Nanobody design against the Paenibacillus twitching motility protein PilT

The nanobody covers a largely helical surface of PilT, where hydrophobic side chains lie among polar and charged ones. The structures here are models, so every effect on binding is a prediction drawn from them, with nothing measured.

Target: MIGTVVTLSRFLLDTNVCIYCLDGNPKIINYLGDIIRNPHNELILSVITEAELFSSTKVYNNPSLKAEISSFIDSTDEVKEITREIACTAGEIRAYFHQNLGKKIKLPDALIAATAIHLKATLVSNNDRDFTDALSRYETVYYNPVK

Starting nanobody: QVQLVESGGGPVEAGGSLRLSCAASGRGSEKYSMAWFRQAPGKEREFLSVLSPTGSASSIADSVKGRFTMSRDPAKITVYLQMNGLKPEDTAVYYCAAIRLYTAYIVSRPEYYDDWGQGTQVTVSS

Folding the sequences together gives this model.
């Protein structure tokens, strides 16, 4: 018997999904719980999402909420930094939006999409409009757990 | 899955103290938040305290605030519940539980915890 190859499945969470989870949305909590219960799955955030979660003045002024957000982030398997390769891909996504679609995608969203592409991760988000187009030329999976 | 083993329960006189321990093991156990619950006869499980994996976030139930303190061994996946000023109404089975996701909305709710110990009995006599 040849040894079984264990395939890791990676899930990159966009900021809106994290916020829904932190706000107690039971559908999102159950979805993420199911992902985490499988030891072959990895739950990943971008440093962009980390920055966005800490960005509000409400969080800035509330040590308890800051600690909760830190603990949520620490419960993930990785916080992925922005590499030069990710940055380059994000720029190409933005150029594609401008030239071929006649619309704009915000740099943080392009960086999130590029991160999912380079990790070969499923991008989990409630931003169908931008991410369907951003990932259209790549094999990266997009999933919206809110719908 | 995380395996949890509680210890340190037993009989104690009112006003006394006990320290409960919960040792966690299994794949990824260091990433779990750890909590203490208790269940008195005929009652539902009551949340007592939780610590995030690093201890950066915590919560403790008002009913035991000032008397119970939860702590974590930074070198091991072990949490403790120090119980001071014990009263007969603290008589219960004490459970350790583990959960990966830490949010204010779920950490006090037993239905969201994935893994539970078998419990340790604390009996407080007058």
């Amino acid at each position: 018997m040849i040894g079984t190859v264990v395939t890791l499945s990676r899930f990159l969470l966009d900021t809106n999904v994290c916020i829904y989870c932190l706000d107690g949305n039971p559908k999102i909590i159950n979805y993420l719980g199911d992902i985490i219960r499988n030891p072959h799955n990895e739950l990943i955030l971008s440093v962009i999402t980390e920055a966005e979660l800490f960005s509000s003045t409400k969080v800035y002024n509330n040590p308890s909420l800051k600690a909760e957000i830190s603990s949520f982030i620490d419960s993930t398997d990785e916080v992925k930094e922005i590499t030069r390769e990710i940055a380059c891909t994000a720029g190409e996504i933005r150029a594609y939006f401008h030239q071929n679609l006649g619309k704009k995608i915000k740099l943080p969203d392009a960086l999130i999409a590029a991160t999912a592409i380079h990790l070969k991760a499923t991008l989990v988000s409630n931003n169908d409009r931008d991410f369907t187009d951003a990932l259209s030329r790549y094999e990266t999976v997009y999933y919206n757990p809110v719908k | 899955q995380v395996q949890l083993v509680e210890s340190g329960g037993g009989p104690v006189e009112a006003g006394g103290s006990l320290r409960l321990s919960c040792a966690a093991s299994g794949r990824g156990s260091e990433k779990y938040s750890m909590a203490w619950f208790r269940q008195a006869p005929g009652k539902e499980r009551e949340f007592l305290s939780v610590l995030s994996p690093t201890g950066s976030a915590s919560s403790i139930a008002d009913s035991v605030k000032g008397r119970f303190t939860m702590s974590r061994d930074p070198a091991k996946i072990t949490v403790y519940l120090q119980m001071n000023g014990l009263k007969p109404e603290d008589t219960a089975v004490y459970y350790c539980a583990a959960i990966r996701l830490y949010t204010a909305y779920i950490v006090s709710r037993p239905e969201y915890y994935d893994d539970w110990g078998q419990g340790t009995q604390v009996t407080v006599s007058s």

Numbering runs sequentially along each chain, without an antibody scheme. The nanobody's CDR3 lies across the target's Cys21, Leu22, Ile29, Leu32, Ile36 and Phe72, while CDR2 meets the target's Ala67 and Ser71. All replacements are in the nanobody, and each mutant is built on and compared with the best design so far.

The first mutant combines R100P and L101F in CDR3. Arg100 rests on the target's Ile36, hydrogen-bonds to the Ser75 backbone and forms a salt bridge with Asp77, while Leu101 lies against the target's Leu32, Ile36 and Phe72. Predicted binding is reduced. Proline keeps only Ile36, and phenylalanine trades Phe72 for Cys21 and Ile29. Lost polar bonds or a poorly fitting ring could each be responsible.

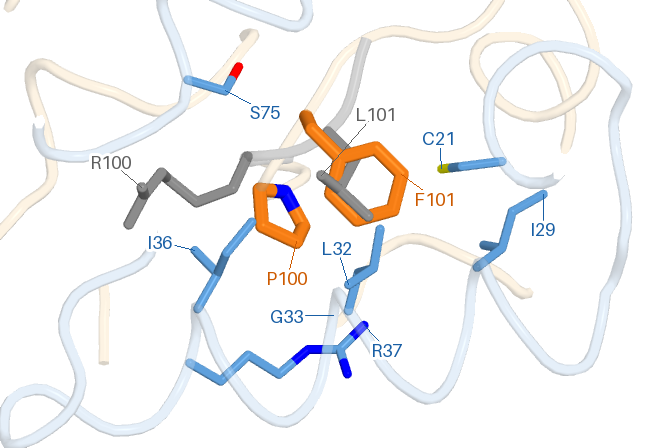
R100P and L101F near the target's Ile29, Leu32, Ile36 and Ser75, with old side chains gray, new ones orange and target residues blue. The close-ups each come from a single predicted structure, whose polar contacts are dashed; the text goes by what most predictions agree on, which may be fewer bonds.

R100V changes the same arginine alone, with its links to the target's Ile36, Ser75 and Asp77. This mutant ranks lower. Valine touches Ile36 and Arg37 and bonds to Ser75 through its own backbone, but cannot pair with Asp77. In this setting, the added packing apparently does not make up for the salt bridge.

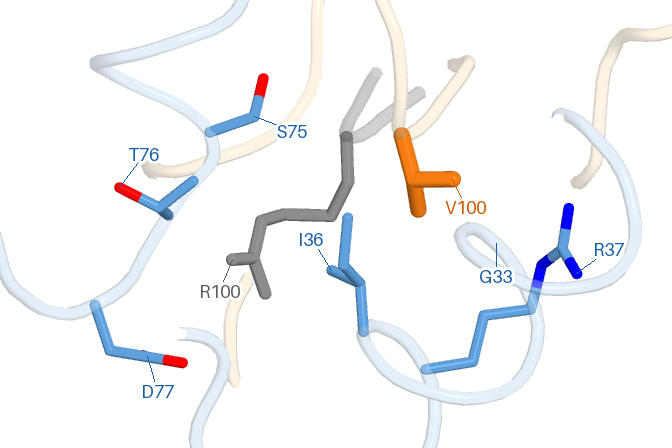
R100V beside the target's Ile36, Arg37, Ser75 and Asp77.

R100K puts another positive side chain in place of that arginine. The result is a predicted loss. Lysine keeps the salt bridge to the target's Asp77 but leaves Ile36 and Ser75, and contacts shift elsewhere in CDR2 and CDR3. Charge alone therefore seems insufficient here.

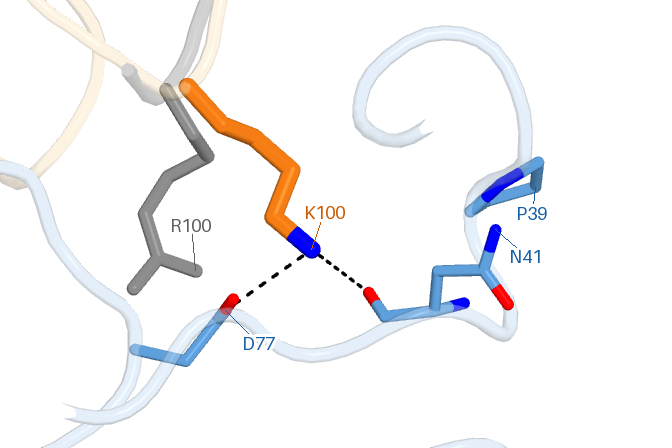
R100K near the target's Pro39, Asn41 and Asp77, with the old binder laid onto the new pose.

T103I replaces a CDR3 threonine that lies against the target's Cys21 and Leu22. Predicted binding is improved, and this becomes the best design so far. Isoleucine touches Cys21 and reaches Ile29. It is branched like threonine but larger and without a hydroxyl, which probably suits this nonpolar patch.

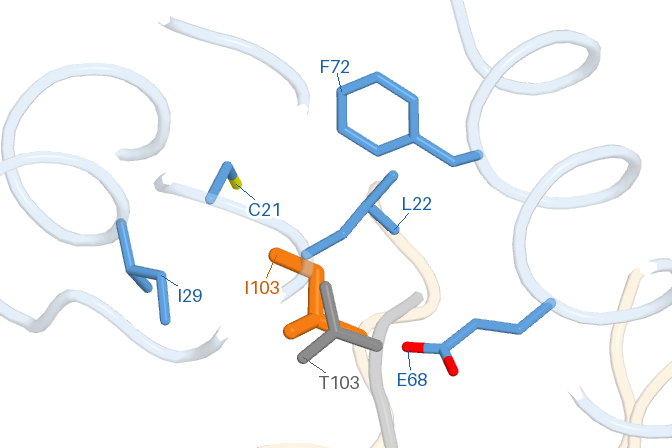
T103I among the target's Cys21, Leu22, Ile29 and Phe72.

R100Y, Y102M and I106F come together in CDR3. Arg100 holds the target's Ile36, Ser75 and Asp77, Tyr102 lies on the target's Glu68 and Ser71, and Ile106 meets the target's Ile29. The mutant ranks far lower. The model cannot place it reliably, so there are no new contacts to interpret and no single replacement can be blamed.

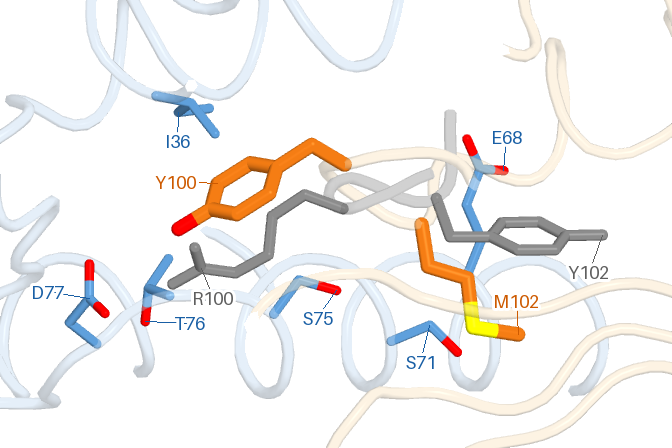
R100Y and Y102M with the target's Ile36, Glu68, Ser71 and Asp77.

Another mutant carries K31H, I103F and Y105S. Lys31 in CDR1 hydrogen-bonds to the backbone of the target's Thr76, Ile103 touches the target's Cys21 and Ile29, and Tyr105 covers the target's Asp23 and Gly24. The predicted loss is large. Histidine bonds to the Asp74 backbone instead, phenylalanine adds Leu22 and Phe72, and serine only grazes the surface. Losing the tyrosine's broad ring may matter, though the effects cannot be separated.

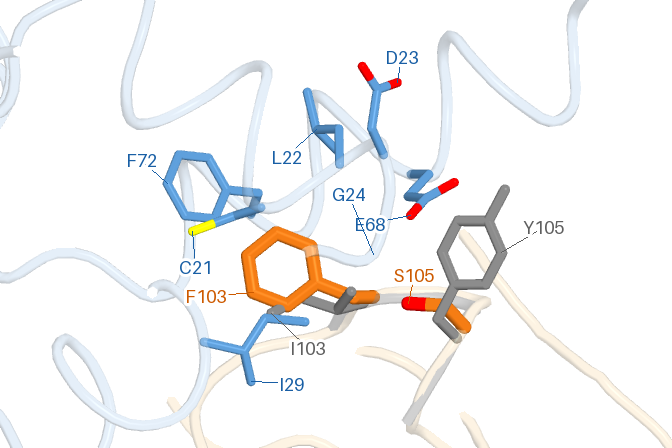
I103F and Y105S near the target's Cys21, Asp23, Gly24, Ile29 and Phe72.

K31V, S52Q and Y105E touch all three CDRs. Lys31 bonds to the target's Thr76 backbone, Ser52 bonds to the target's Ser71, and Tyr105 rests on the target's Asp23 and Gly24. By the model, this mutant is much less likely to bind, and its placement is uncertain. A glutamate near Asp23 could be repelled, but no dependable structure supports that idea.

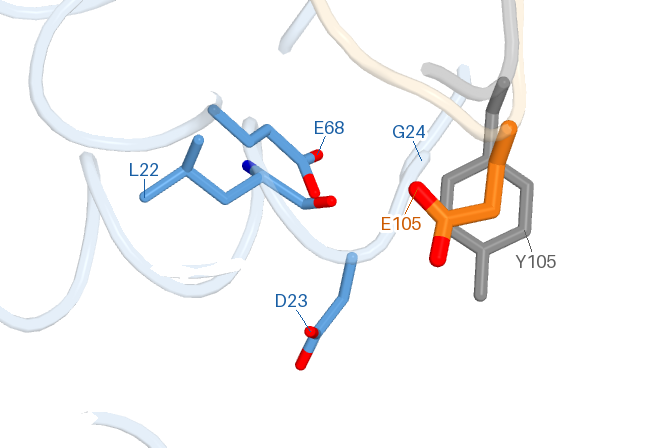
Y105E near the target's Leu22, Asp23, Gly24 and Glu68.

R100P and L101F return, now alongside Ile103. Arg100 again starts on the target's Ile36, Ser75 and Asp77, and Leu101 on the target's Leu32, Ile36 and Phe72. Predicted binding is sharply reduced. Proline makes no lasting contact, phenylalanine retains only Ile36, and the nanobody's Lys31 and Ala57 lose their partners. The pair may distort the loop, since proline restricts the backbone and phenylalanine adds bulk.

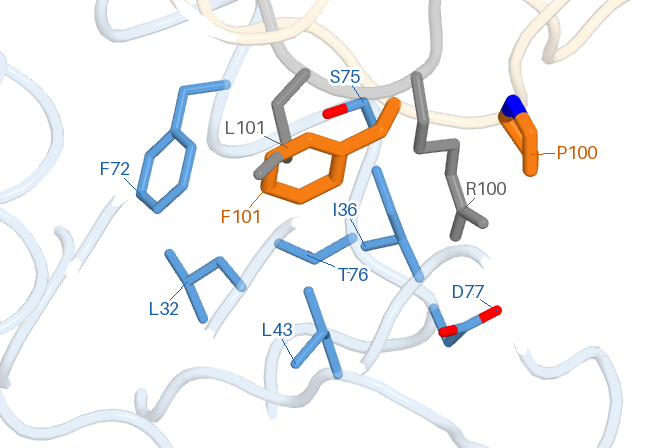
R100P and L101F near the target's Leu32, Ile36, Phe72 and Asp77.

A104R replaces a CDR3 alanine whose backbone hydrogen-bonds to the target's Glu68. It is predicted to impair binding. Arginine forms a salt bridge with Glu68, but the backbone bond goes, and the nanobody's Arg100 loses its bond to the target's Ser75 while finding others. The nanobody's Leu101 also leaves the target's Leu32. In this design, the rearrangement may cost more than the charge pair returns.

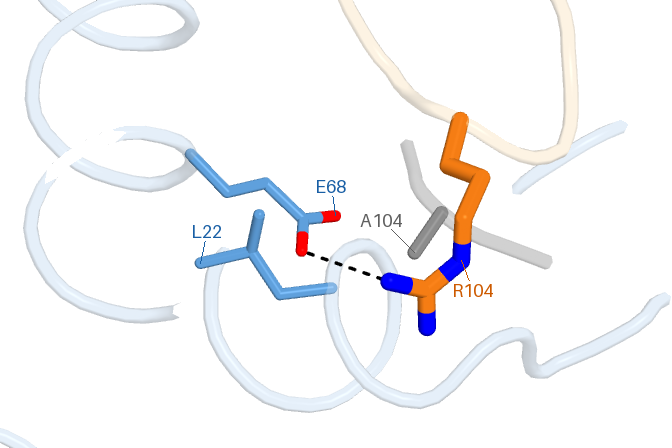
A104R beside the target's Leu22 and Glu68.

P53N and S56D alter CDR2, where Pro53 has no consistent contact and Ser56 hydrogen-bonds to the target's Ser71. The pair gives a predicted gain and is carried forward. Asn53 now lies against Ser71 and bonds to it, taking over from the nanobody's Ser52 and Ser56. Asp56 meets the target's Ala67, and the nanobody's Thr54 reaches the target's Asp74. The loop plausibly sits better on this polar helix face, though the credit belongs to the pair.

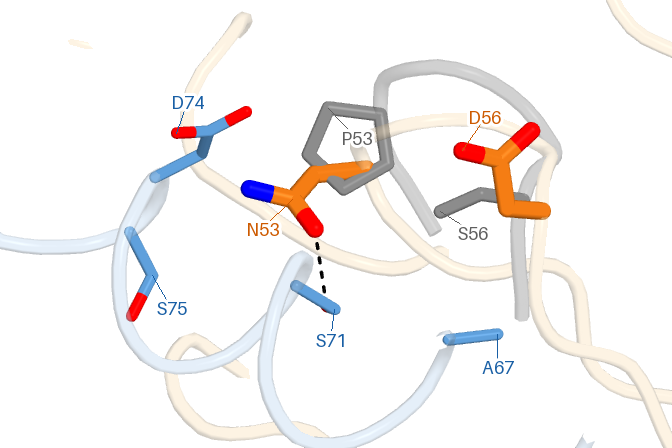
P53N and S56D along the target's Ala67, Ser71, Asp74 and Ser75.

N53L, I103L and Y112F are made together. Asn53 bonds to the target's Ser71, Ile103 now touches the target's Cys21, Leu22 and Ile29, and Tyr112 in CDR3 also meets Ile29. Predicted binding is essentially unchanged, and the replacements are not kept. The nanobody shifts, and Leu53 loses contact, while Leu103 adds the target's Phe72 and Phe112 adds Asn30 and Gly33. Extra packing and new backbone bonds from CDR2 to Ser71 may offset what is lost.

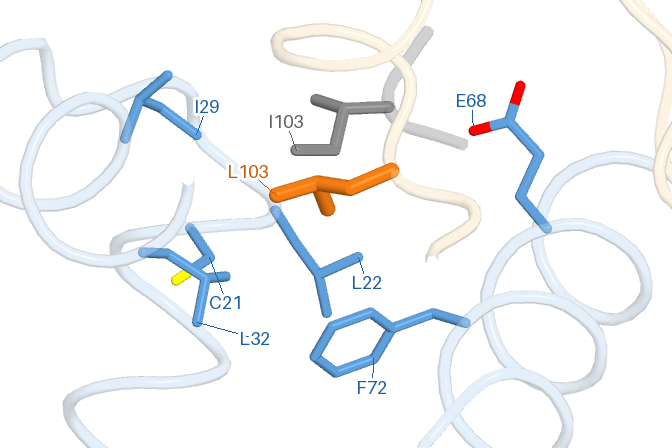
I103L among the target's Cys21, Leu22, Ile29 and Phe72.

Y32R replaces a CDR1 tyrosine that only brushes the target's Ile36. The mutant ranks about level and is set aside. Arginine finds no regular partner, and the nanobody shifts, exchanging some hydrogen bonds for others. The position seems to contribute little directly.

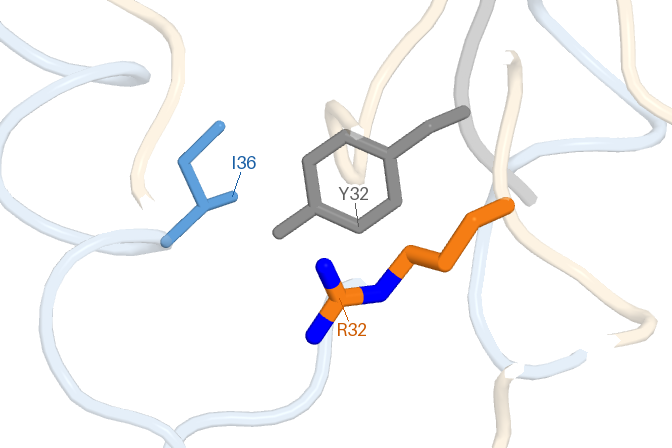
Y32R near the target's Ile36.

M34I changes a CDR1 methionine with no sustained target contact. Predicted binding stays about the same, so methionine remains. Isoleucine also stays clear of the target, which likely explains the indifference.

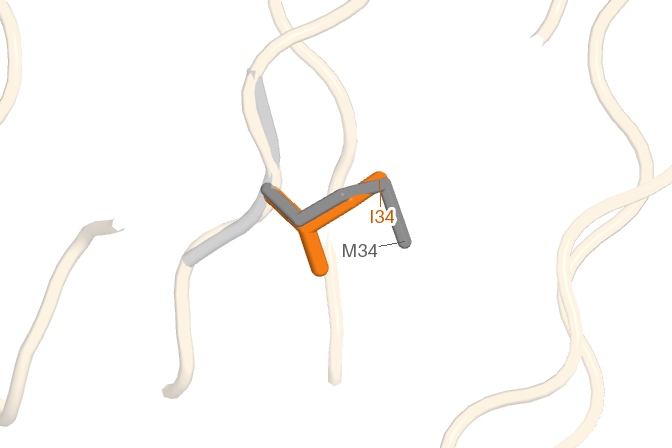
M34I, with no target residue close enough to be drawn.

Y32R, R100V and A104R are then combined. Tyr32 grazes the target's Ile36, Arg100 holds the target's Ile36, Ser75 and Asp77, and the Ala104 backbone bonds to the target's Glu68. This mutant ranks higher and becomes the best design so far. Arg32 remains marginal, while Val100 touches Ile36 and Arg37 and bonds to Ser75 through its backbone. Arg104 keeps the backbone bond to Glu68 and adds packing and a salt bridge, despite the like charge of the target's Lys58 nearby. The nanobody's Asn53 gains bonds to the target's Asp74, Ser75 and Ser71 backbone.

None of these replacements gives a predicted gain alone, although R100V and A104R were tested singly before CDR2 changed. Their value appears to depend on one another or on the altered CDR2, perhaps because both loops can now settle together.

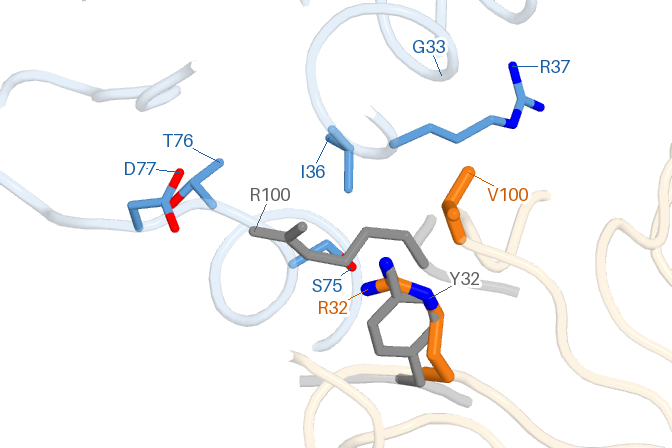
R100V and Y32R near the target's Ile36, Arg37, Ser75 and Asp77.

Y102N replaces a CDR3 tyrosine that now only skims the target's Glu68 and Ser71. It is predicted to impair binding severely. Asparagine touches the same residues just as lightly, so direct contacts do not explain the drop. The nanobody's Asn53, however, loses its hold on Ser71, suggesting that the ring supports the arrangement of CDR2.

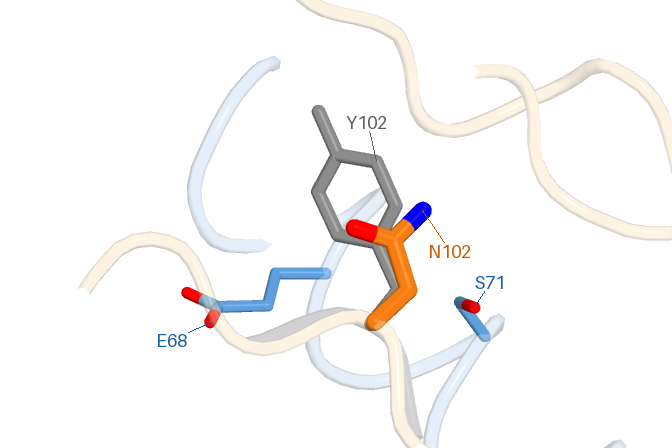
Y102N beside the target's Glu68 and Ser71.

The best design overall carries Y32R, P53N, S56D, R100V, T103I and A104R. It ranks far higher than the starting nanobody, and its interface is modeled with confidence.

Final nanobody: QVQLVESGGGPVEAGGSLRLSCAASGRGSEKRSMAWFRQAPGKEREFLSVLSNTGDASSIADSVKGRFTMSRDPAKITVYLQMNGLKPEDTAVYYCAAIVLYIRYIVSRPEYYDDWGQGTQVTVSS

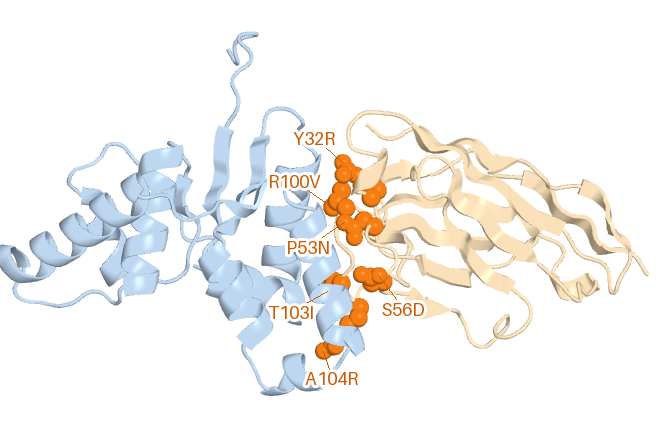
The whole final complex, with the target pale blue, the nanobody pale orange and side chains that differ from the start as orange spheres.

The predictions favor a CDR3 that covers the target's hydrophobic patch with aliphatic side chains: Leu101 on Ile36 and Phe72, Ile103 on Cys21, Leu22 and Ile29, and Ile106 on Ile29. Isoleucine over threonine at nanobody position 103 is the clearest single gain. On the polar side, they favor the nanobody's Asn53, introduced with Asp56, bonding to the target's Ser71, Asp74 and Ser75. The nanobody's Asp114 pairs with the target's Arg37 in both the starting and final designs, but is untested.

Nanobody positions 100 and 104 depend on context. Arginine and alanine are preferred when each is changed alone in the earlier designs, whereas valine against the target's Ile36 and arginine against the target's Glu68 are favored together, alongside Arg32 and the altered CDR2. The predictions argue for keeping the nanobody's Tyr102 despite its light contact, and against lysine at 100 or the pairing of Pro100 with Phe101. More tentatively, they support keeping the nanobody's Lys31 and Tyr105, which are replaced only in combinations with large predicted losses.